Side-chain swaps in a minibinder against a LamG-like jellyroll protein

The target is a LamG-like jellyroll fold domain-containing protein from Bacteroidota.

Target sequence: MKKYIVSVASCLFALCMQSCFQDMDHPAFDYPESTGEVPTTPLKMYLPFDEEDIRDKGEWGFLVADNGNAKFAEDGIAGMAYQGAENAYILAKTPSILENNMPTIGDLTVAFWMRTTKNTSAQGLFSIPNSIKFWGNFDIFLENNNSETQAFFKVHIFNQTAKENDERWVEAKIDDIFGSEWVHLAFVYDGNTSTITVYRNGEGVFTKELPDCGKLKFNNVGASLAVGAFQFSTTPSLTSGAGAQTWAKNFPGQLDQFRLYDKVLTATEIQSIYSGKE

Starting minibinder sequence: MKKKYEDMTPSEKEQFEELAEKFKKDPDSEEALLALLKFLADFLGMSDEDFEILKDYKKEHPEQIYGLMHYVVTSEVGLDRGFEGLEEIVEAN

In silico complex, binder last:
Amino acid sequence: MKKYIVSVASCLFALCMQSCFQDMDHPAFDYPESTGEVPTTPLKMYLPFDEEDIRDKGEWGFLVADNGNAKFAEDGIAGMAYQGAENAYILAKTPSILENNMPTIGDLTVAFWMRTTKNTSAQGLFSIPNSIKFWGNFDIFLENNNSETQAFFKVHIFNQTAKENDERWVEAKIDDIFGSEWVHLAFVYDGNTSTITVYRNGEGVFTKELPDCGKLKFNNVGASLAVGAFQFSTTPSLTSGAGAQTWAKNFPGQLDQFRLYDKVLTATEIQSIYSGKE
Amino acid sequence: MKKKYEDMTPSEKEQFEELAEKFKKDPDSEEALLALLKFLADFLGMSDEDFEILKDYKKEHPEQIYGLMHYVVTSEVGLDRGFEGLEEIVEAN
């Protein structure tokens, strides 16, 4: 009986539905304030995908320019969701902010809801580009794992700190990702510990230390971030270092509530995002 | 037969890792690219004629060969897919 799951889902659903683009304070909302508030700062990019005219609701005020092939599913985790395709991707553009802030970005949290099935090719999810290299400064993509349920995430980091200016690769095989259910993912890089942690549905399920990587410094980012593609698979390519590759595809699944923070979100904060369907 | 990273001897894995590191340090180096490409072609059992096909393809589509080499050095999966990519190029040309 314990409708605990139902009760928690109903409470969190109500908060999620009412607070989607609002502060956590809801003047018309009688429910007592939740102790698990969803962080609203320092939220730098926020793509809720609730309107077909994709709009950023984050602090950096990205102008979103998709390639006109973006589609939407009506049964997102909250509201609508982005429906990817081979020829679709999202560009979030703000050249002045990226140029000024990415060299001192330091720490990073990328979080989103995903619903997709197994992949048989590499599929791009997110890129903080590098306009002069083949790989971006920070890339997340699905590697070909040919598994019905397990995802193989690859994270590429090109950190340009004074201590070390080299590339790091993270290989994270995460169980229970592919299927018909929405899954929440958060990729958290902590520059103080040089550690990346991946969360699934609010639970930390993978961690890797990158010795001496340190605080993130990203140069040559250019004018845009890419969602649902590799930096080199947009038209035009976001890098002079590459054009489209036959082994690399845009993301054909669904994304919802895409969030970028320049902060190490805590496990409690990530759990609140997950529980709130944020 | 489809060859994979697991089919490399320990000596071949060591040589691959050395060539991969040289390419990653200087990915614009044609010398580093060709050394890596030649090693992979040899491992796949390609003839001198097959390797000439790869070099000709590189002249016409440099971004595809460099991109494939960028992919092969990232993981065992990237390498295994790179093997398929090289074989497809030779078979199609």

All structures here are predictions, and every effect on binding is computed from them, not measured.

The first mutant is R81H+E88D, and its modelled interface deteriorates sharply against the starting design, which remains the parent (the best design so far). In binder helix 5, H81 rests against target W247, which R81 only grazed, and D88 gains a hydrogen bond to target T246. However, the binder shifts, and its E63, Q64 and H70 lose their contacts with target Q245, A244 and F134. Those losses may outweigh the gains.

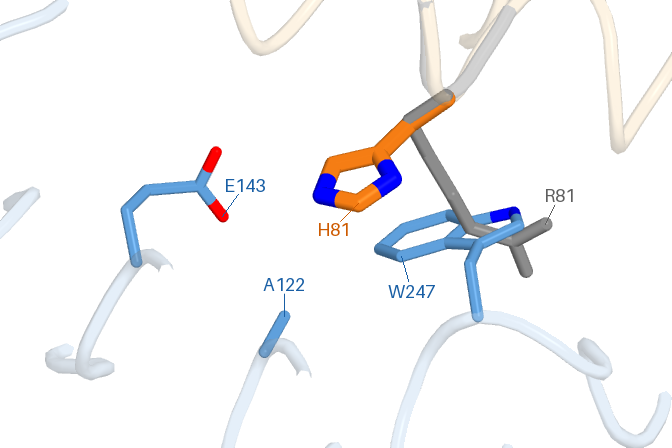
R81H near target A122, E143 and W247, with the old binder overlaid on the new pose, the old side chain gray, the new one orange and target residues blue. Dashes in these pictures mark polar contacts in a single prediction; the description keeps to bonds found in a majority of the models.

With V77E, the modelled interface deteriorates. The parent's valine, in helix 5, lies against target E143 and F152. Glutamate keeps the F152 contact and forms a salt bridge with target K173, but it loses the packing against E143 and brings its negative charge close to target E171. In this setting, the salt bridge seems too little compensation.

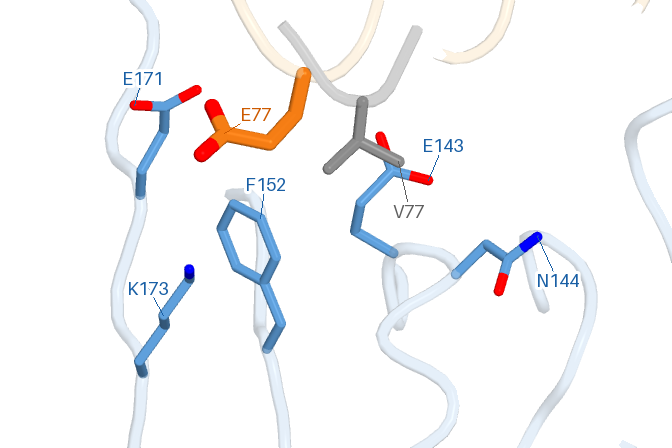
V77E among target E143, F152, E171 and K173.

G67Q+S75G makes the modelled interface deteriorate severely, leaving no reliable placement for the binder. Its G67, in helix 4, lies just within reach of target F134, Q245 and W247, where glutamine may not fit. Its loop residue S75 hydrogen-bonds to target K154, and glycine has no hydroxyl to offer. Either swap could be responsible.

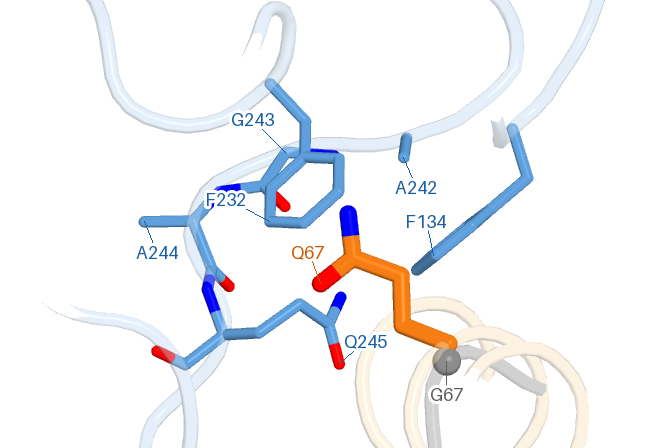
G67Q overlaid on the parent's pose, near target F134, A244 and Q245.

The next mutant, G78A, improves the modelled interface and becomes the parent. The glycine in binder helix 5 only brushes target E143, and alanine adds an equally faint contact with target K154. These contacts hardly explain the gain. Alanine favors helices more than glycine does, so it may steady this part of the binder.

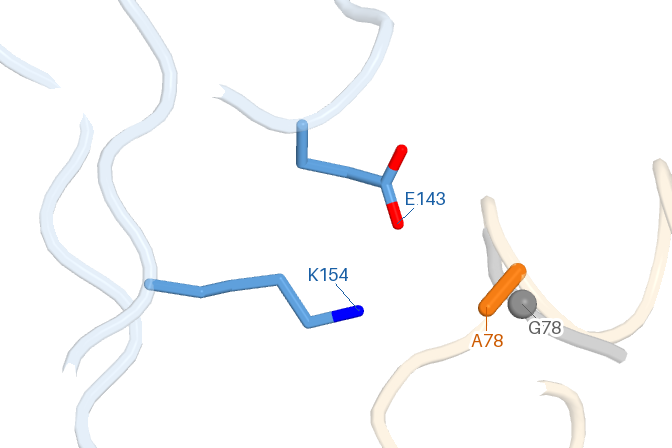
G78A beside target E143 and K154.

For H70V+R81A, the modelled interface deteriorates greatly, and the binder's position becomes uncertain. In the parent, H70 of helix 4 leans on target F134 and R81 on target N144. Both replacements are smaller and may fall short of these partners, and valine is also less suited to a helix. The two effects cannot be separated.

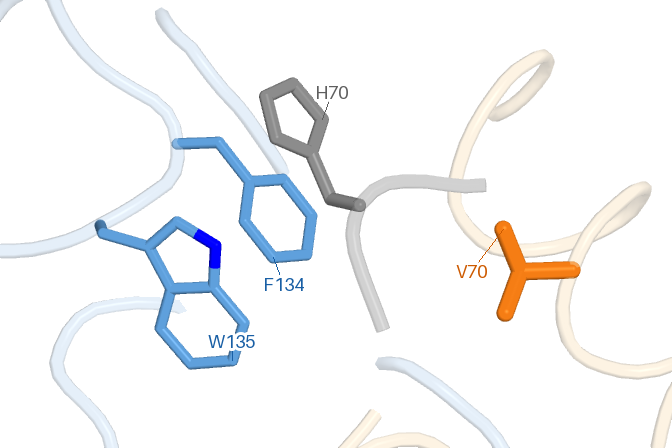
H70V overlaid on the parent's pose, with target F134 and W135.

Y71W causes a large deterioration of the modelled interface, with no dependable docking predicted. The tyrosine in binder helix 4 hydrogen-bonds to target E143 and fits against both that residue and target W247. Tryptophan is still aromatic, but it is bulkier and lacks the hydroxyl, which suggests that this site needs tyrosine's shape, its polar tip or both.

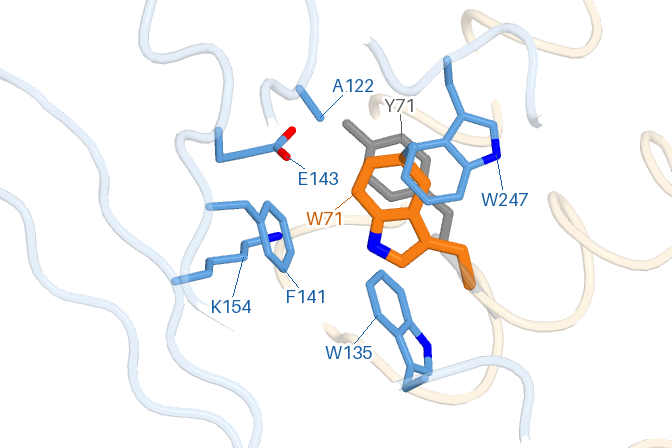
Y71W among target W135, F141, E143 and W247.

The modelled interface deteriorates steeply with E63D+S75A, which has no clear binding pose. In the parent, E63 of helix 4 touches target G243 and hydrogen-bonds to its backbone, while its own backbone bonds to target Q245. Aspartate keeps the charge but may be too short to reach G243. Alanine, meanwhile, cannot replace the serine hydroxyl facing target K154. Neither swap is tested alone.

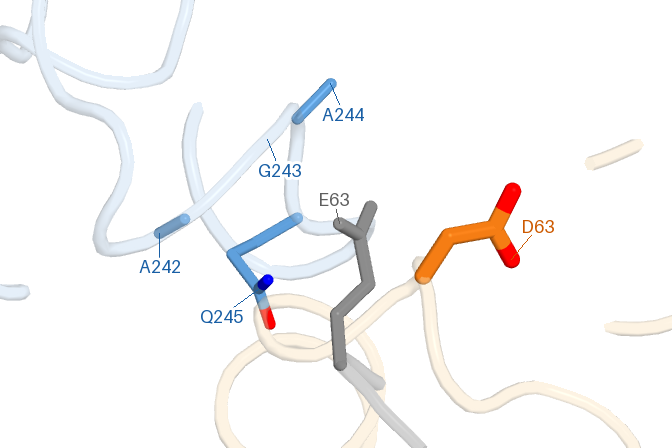
E63D overlaid on the parent's pose, along target A242, G243, A244 and Q245.

E63G+Y71L also makes the modelled interface deteriorate heavily, and the binder cannot be placed with confidence. Glycine removes the side chain that meets target G243 and may loosen helix 4. Leucine offers neither a hydroxyl for target E143 nor a ring for target W247. The result fits a need for tyrosine at binder position 71, though it does not isolate it.

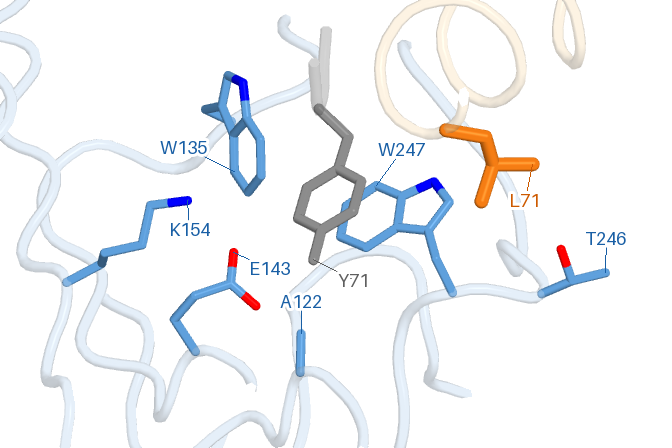
Y71L overlaid on the parent's pose, near target W135, E143, K154 and W247.

With S75D+A78E, the modelled interface deteriorates markedly. Binder position 75 trades its hydrogen bond to target K154 for one from its backbone to target E171, and binder E78 presses against the like-charged target E143. The pose moves, costing binder E63, Q64 and T74 their contacts with target Q245, A244 and W135. Adding two acids near two target glutamates plausibly pushes the binder out of place.

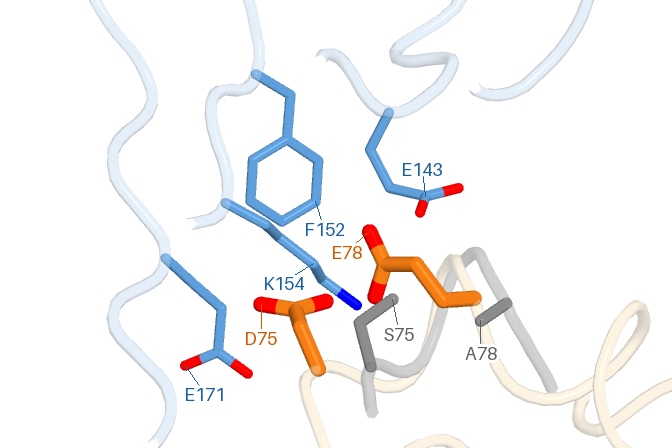
S75D+A78E with target E143, F152, K154 and E171.

V77E+E84Q improves the modelled interface, and both swaps join G78A in the parent. This time binder E77 keeps valine's contacts with target E143 and F152 while adding the salt bridge to target K173, with no close approach to target E171. Binder Y71 and R81 also gain packing against target A122 and W247, respectively. Binder position 84 has no lasting target contact before or after, although removing its charge may offset the new acid. Since the earlier V77E mutant lacked both A78 and Q84, the reversal cannot be credited to E84Q alone.

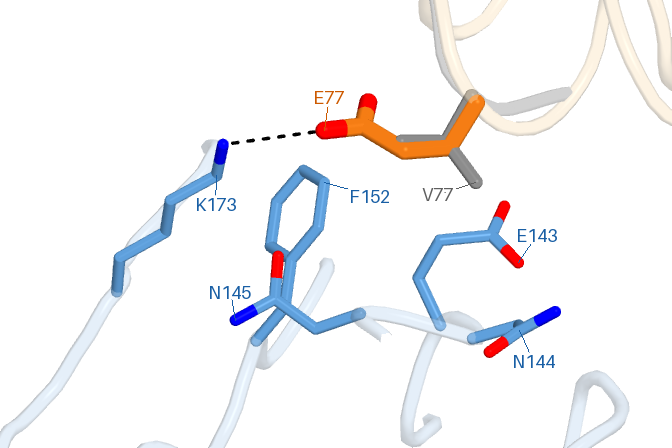
V77E with target E143, N144, F152 and K173.

When R81H is made alone on this parent, the modelled interface deteriorates. Histidine keeps arginine's contact with target W247 and adds a hydrogen bond to target E143. The binder shifts, giving its E63 a salt bridge with target K133, but the contacts with target Q245, A244 and F134 are lost as in the first mutant. The new arrangement apparently does not repay those losses here.

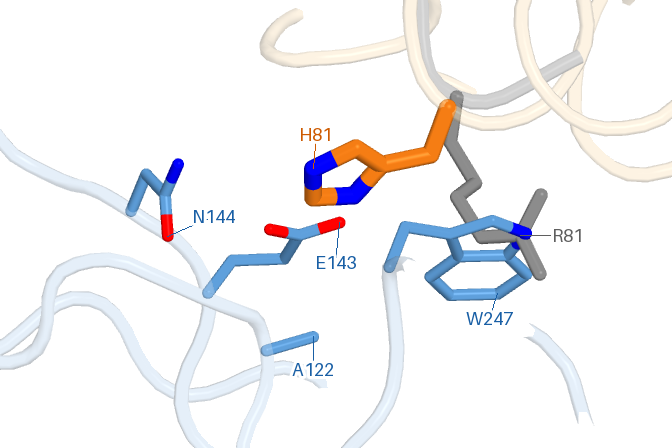
R81H near target E143, N144 and W247, with the old binder overlaid on the new pose.

With R81H+G85A, the modelled interface improves, and this mutant becomes the parent. Binder H81 lies against target W247 and hydrogen-bonds to both target E143 and N144. Further along helix 5, A85 grazes target Q245 and W247, where glycine had no steady contact. The pose again shifts and sheds the same contacts, while binder E63 pairs with target K133 and binder loop residue D28 bonds to target N165. Only G85A separates this mutant from the previous one, so it makes the difference when H81 is present. Its contacts are so light that a steadier helix is a plausible reason.

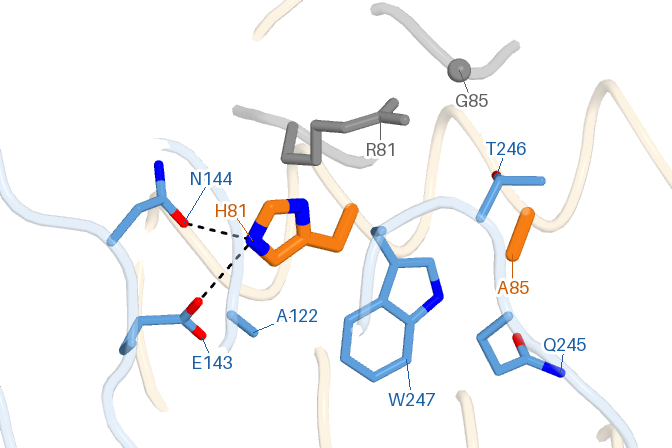
R81H+G85A with target E143, N144, Q245 and W247.

E63R+Y66W brings a steep deterioration of the modelled interface. Arginine gives up glutamate's salt bridge to target K133, a residue it would tend to repel, and lies against target G243 instead. Also in helix 4, binder Y66 touches target N165 and bonds to its backbone, whereas tryptophan finds no steady partner. The binder moves and recovers some older contacts, but its D28 and G67 lose hydrogen bonds to target N165 and W135. Either swap could drive this.

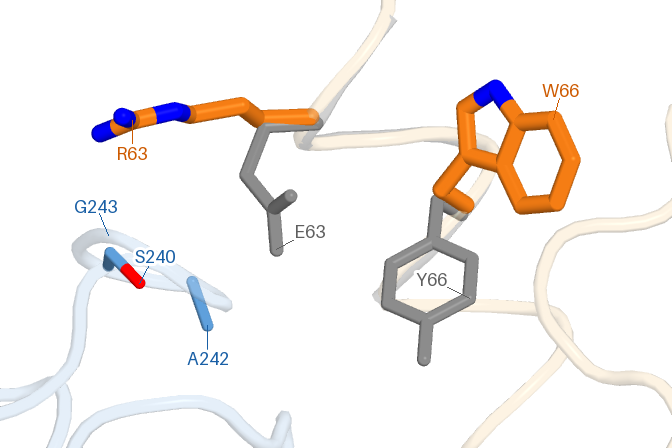
E63R+Y66W with target S240, A242 and G243, the old binder overlaid on the new pose.

In D28P+A85P, the modelled interface deteriorates drastically, and no trustworthy pose emerges. One proline replaces the aspartate that bonds to target N165. The other falls within binder helix 5, next to target Q245 and W247. Proline lacks a backbone amide hydrogen and could distort that helix, although the loop swap may contribute too.

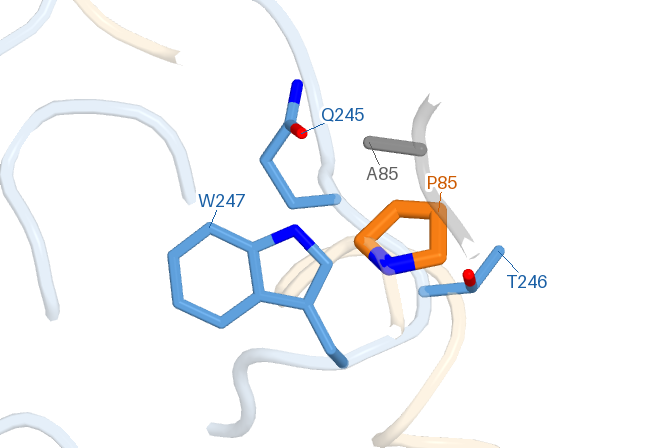
A85P overlaid on the parent's pose, beside target Q245, T246 and W247.

Y66F+Q84E leaves the modelled interface about the same, so the parent is kept. Binder F66 still rests on target N165 but cannot hydrogen-bond to its backbone. Binder E84 loses the bond that Q84 makes to target T246 in this pose, and only skims that residue and target W247. Neither hydrogen bond appears essential, unless the swaps mask each other's effects.

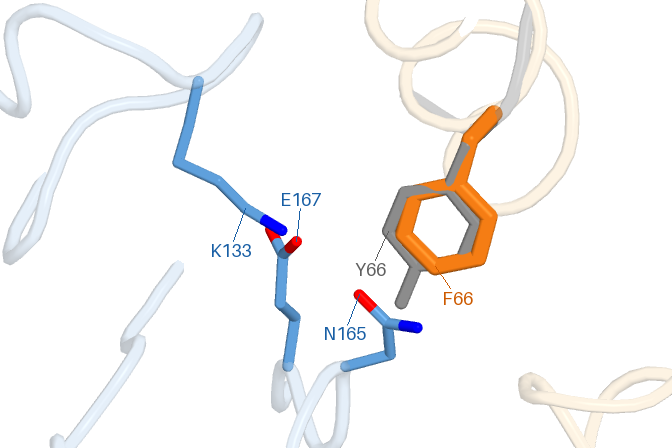
Y66F near target K133, N165 and E167.

The modelled interface is essentially unchanged by E18K, which is not carried forward. This position in binder helix 1 makes no lasting contact with the target as either glutamate or lysine, which probably explains why the charge reversal is tolerated.

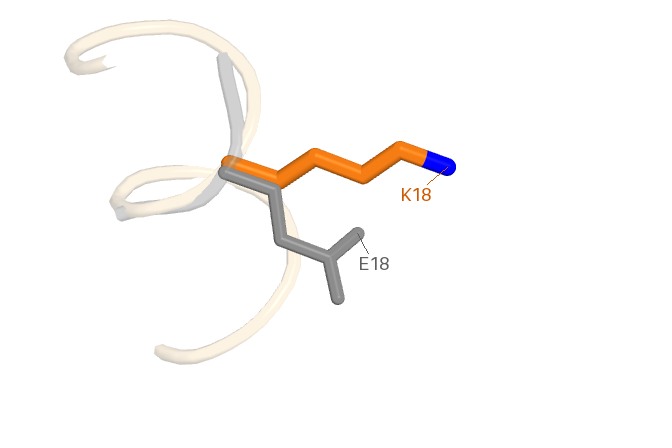
E18K, with no target residue close enough to be drawn.

With H70R+E77N, the modelled interface holds roughly level, and the parent stays. Arginine gives up histidine's hydrogen bonds to target W169 but keeps contact with target E167 and forms a salt bridge to it. Binder N77 stays against target E143, leaves target F152 and bonds to the backbone of target N144. Binder E63 loses both its salt bridge to target K133 and its unfavorable closeness to E167. The gains and losses seem to cancel.

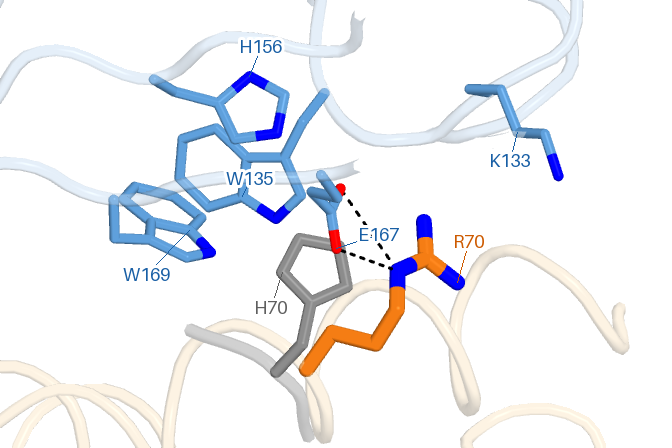
H70R among target K133, W135, E167 and W169.

The best design is therefore the R81H+G85A mutant, which carries V77E+G78A+R81H+E84Q+G85A relative to the start. Its modelled interface is greatly improved over the starting one and is predicted with confidence.

Final minibinder sequence: MKKKYEDMTPSEKEQFEELAEKFKKDPDSEEALLALLKFLADFLGMSDEDFEILKDYKKEHPEQIYGLMHYVVTSEEALDHGFQALEEIVEAN

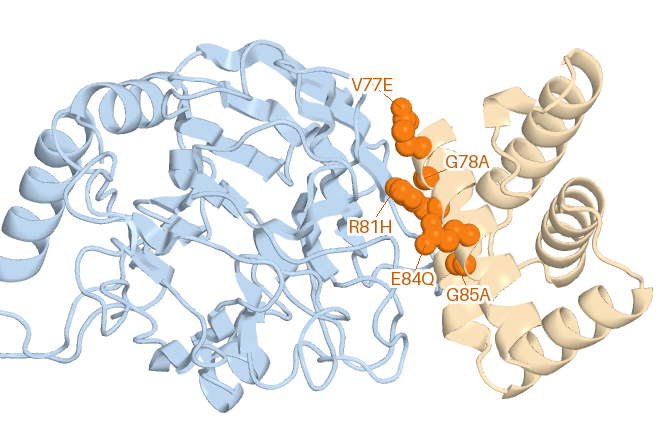
The whole final complex, with the target pale blue, the binder pale orange and the side chains that differ from the start as orange spheres.

The predictions favor a binder that meets this target with helix 4, helix 5 and the loop between them. The clearest preference is for tyrosine at binder position 71, which in the final model nestles among target W135, F141, W169 and W247 and hydrogen-bonds to target E143. Next to it, the small hydroxyl-bearing binder residues T74 and S75 bond to target K154, and the backbone of binder G67 bonds to target W135. These are worth keeping, as is binder E63 near target K133, although T74 is never varied and the others change only in double mutants.

In binder helix 5, the models prefer alanine to glycine at positions 78 and 85. Histidine at 81 links target E143, N144 and W247, but is favored only in the mutant that also has A85, so a swap that fails alone can deserve another try in a new setting. There appears to be more freedom at binder positions 66 (tyrosine or phenylalanine), 70 (histidine or arginine), 77 (glutamate or asparagine) and 84 (glutamine or glutamate), at least in the pairs tested.

The predictions argue against replacing binder Y71, even with tryptophan. On the weaker evidence of paired swaps, they also disfavor enlarging binder G67 or Y66, shortening E63 or reversing its charge, shrinking positions 70 and 81 together, removing the S75 hydroxyl, putting proline in helix 5, and placing acids at 75 and 78, close to target E171 and E143.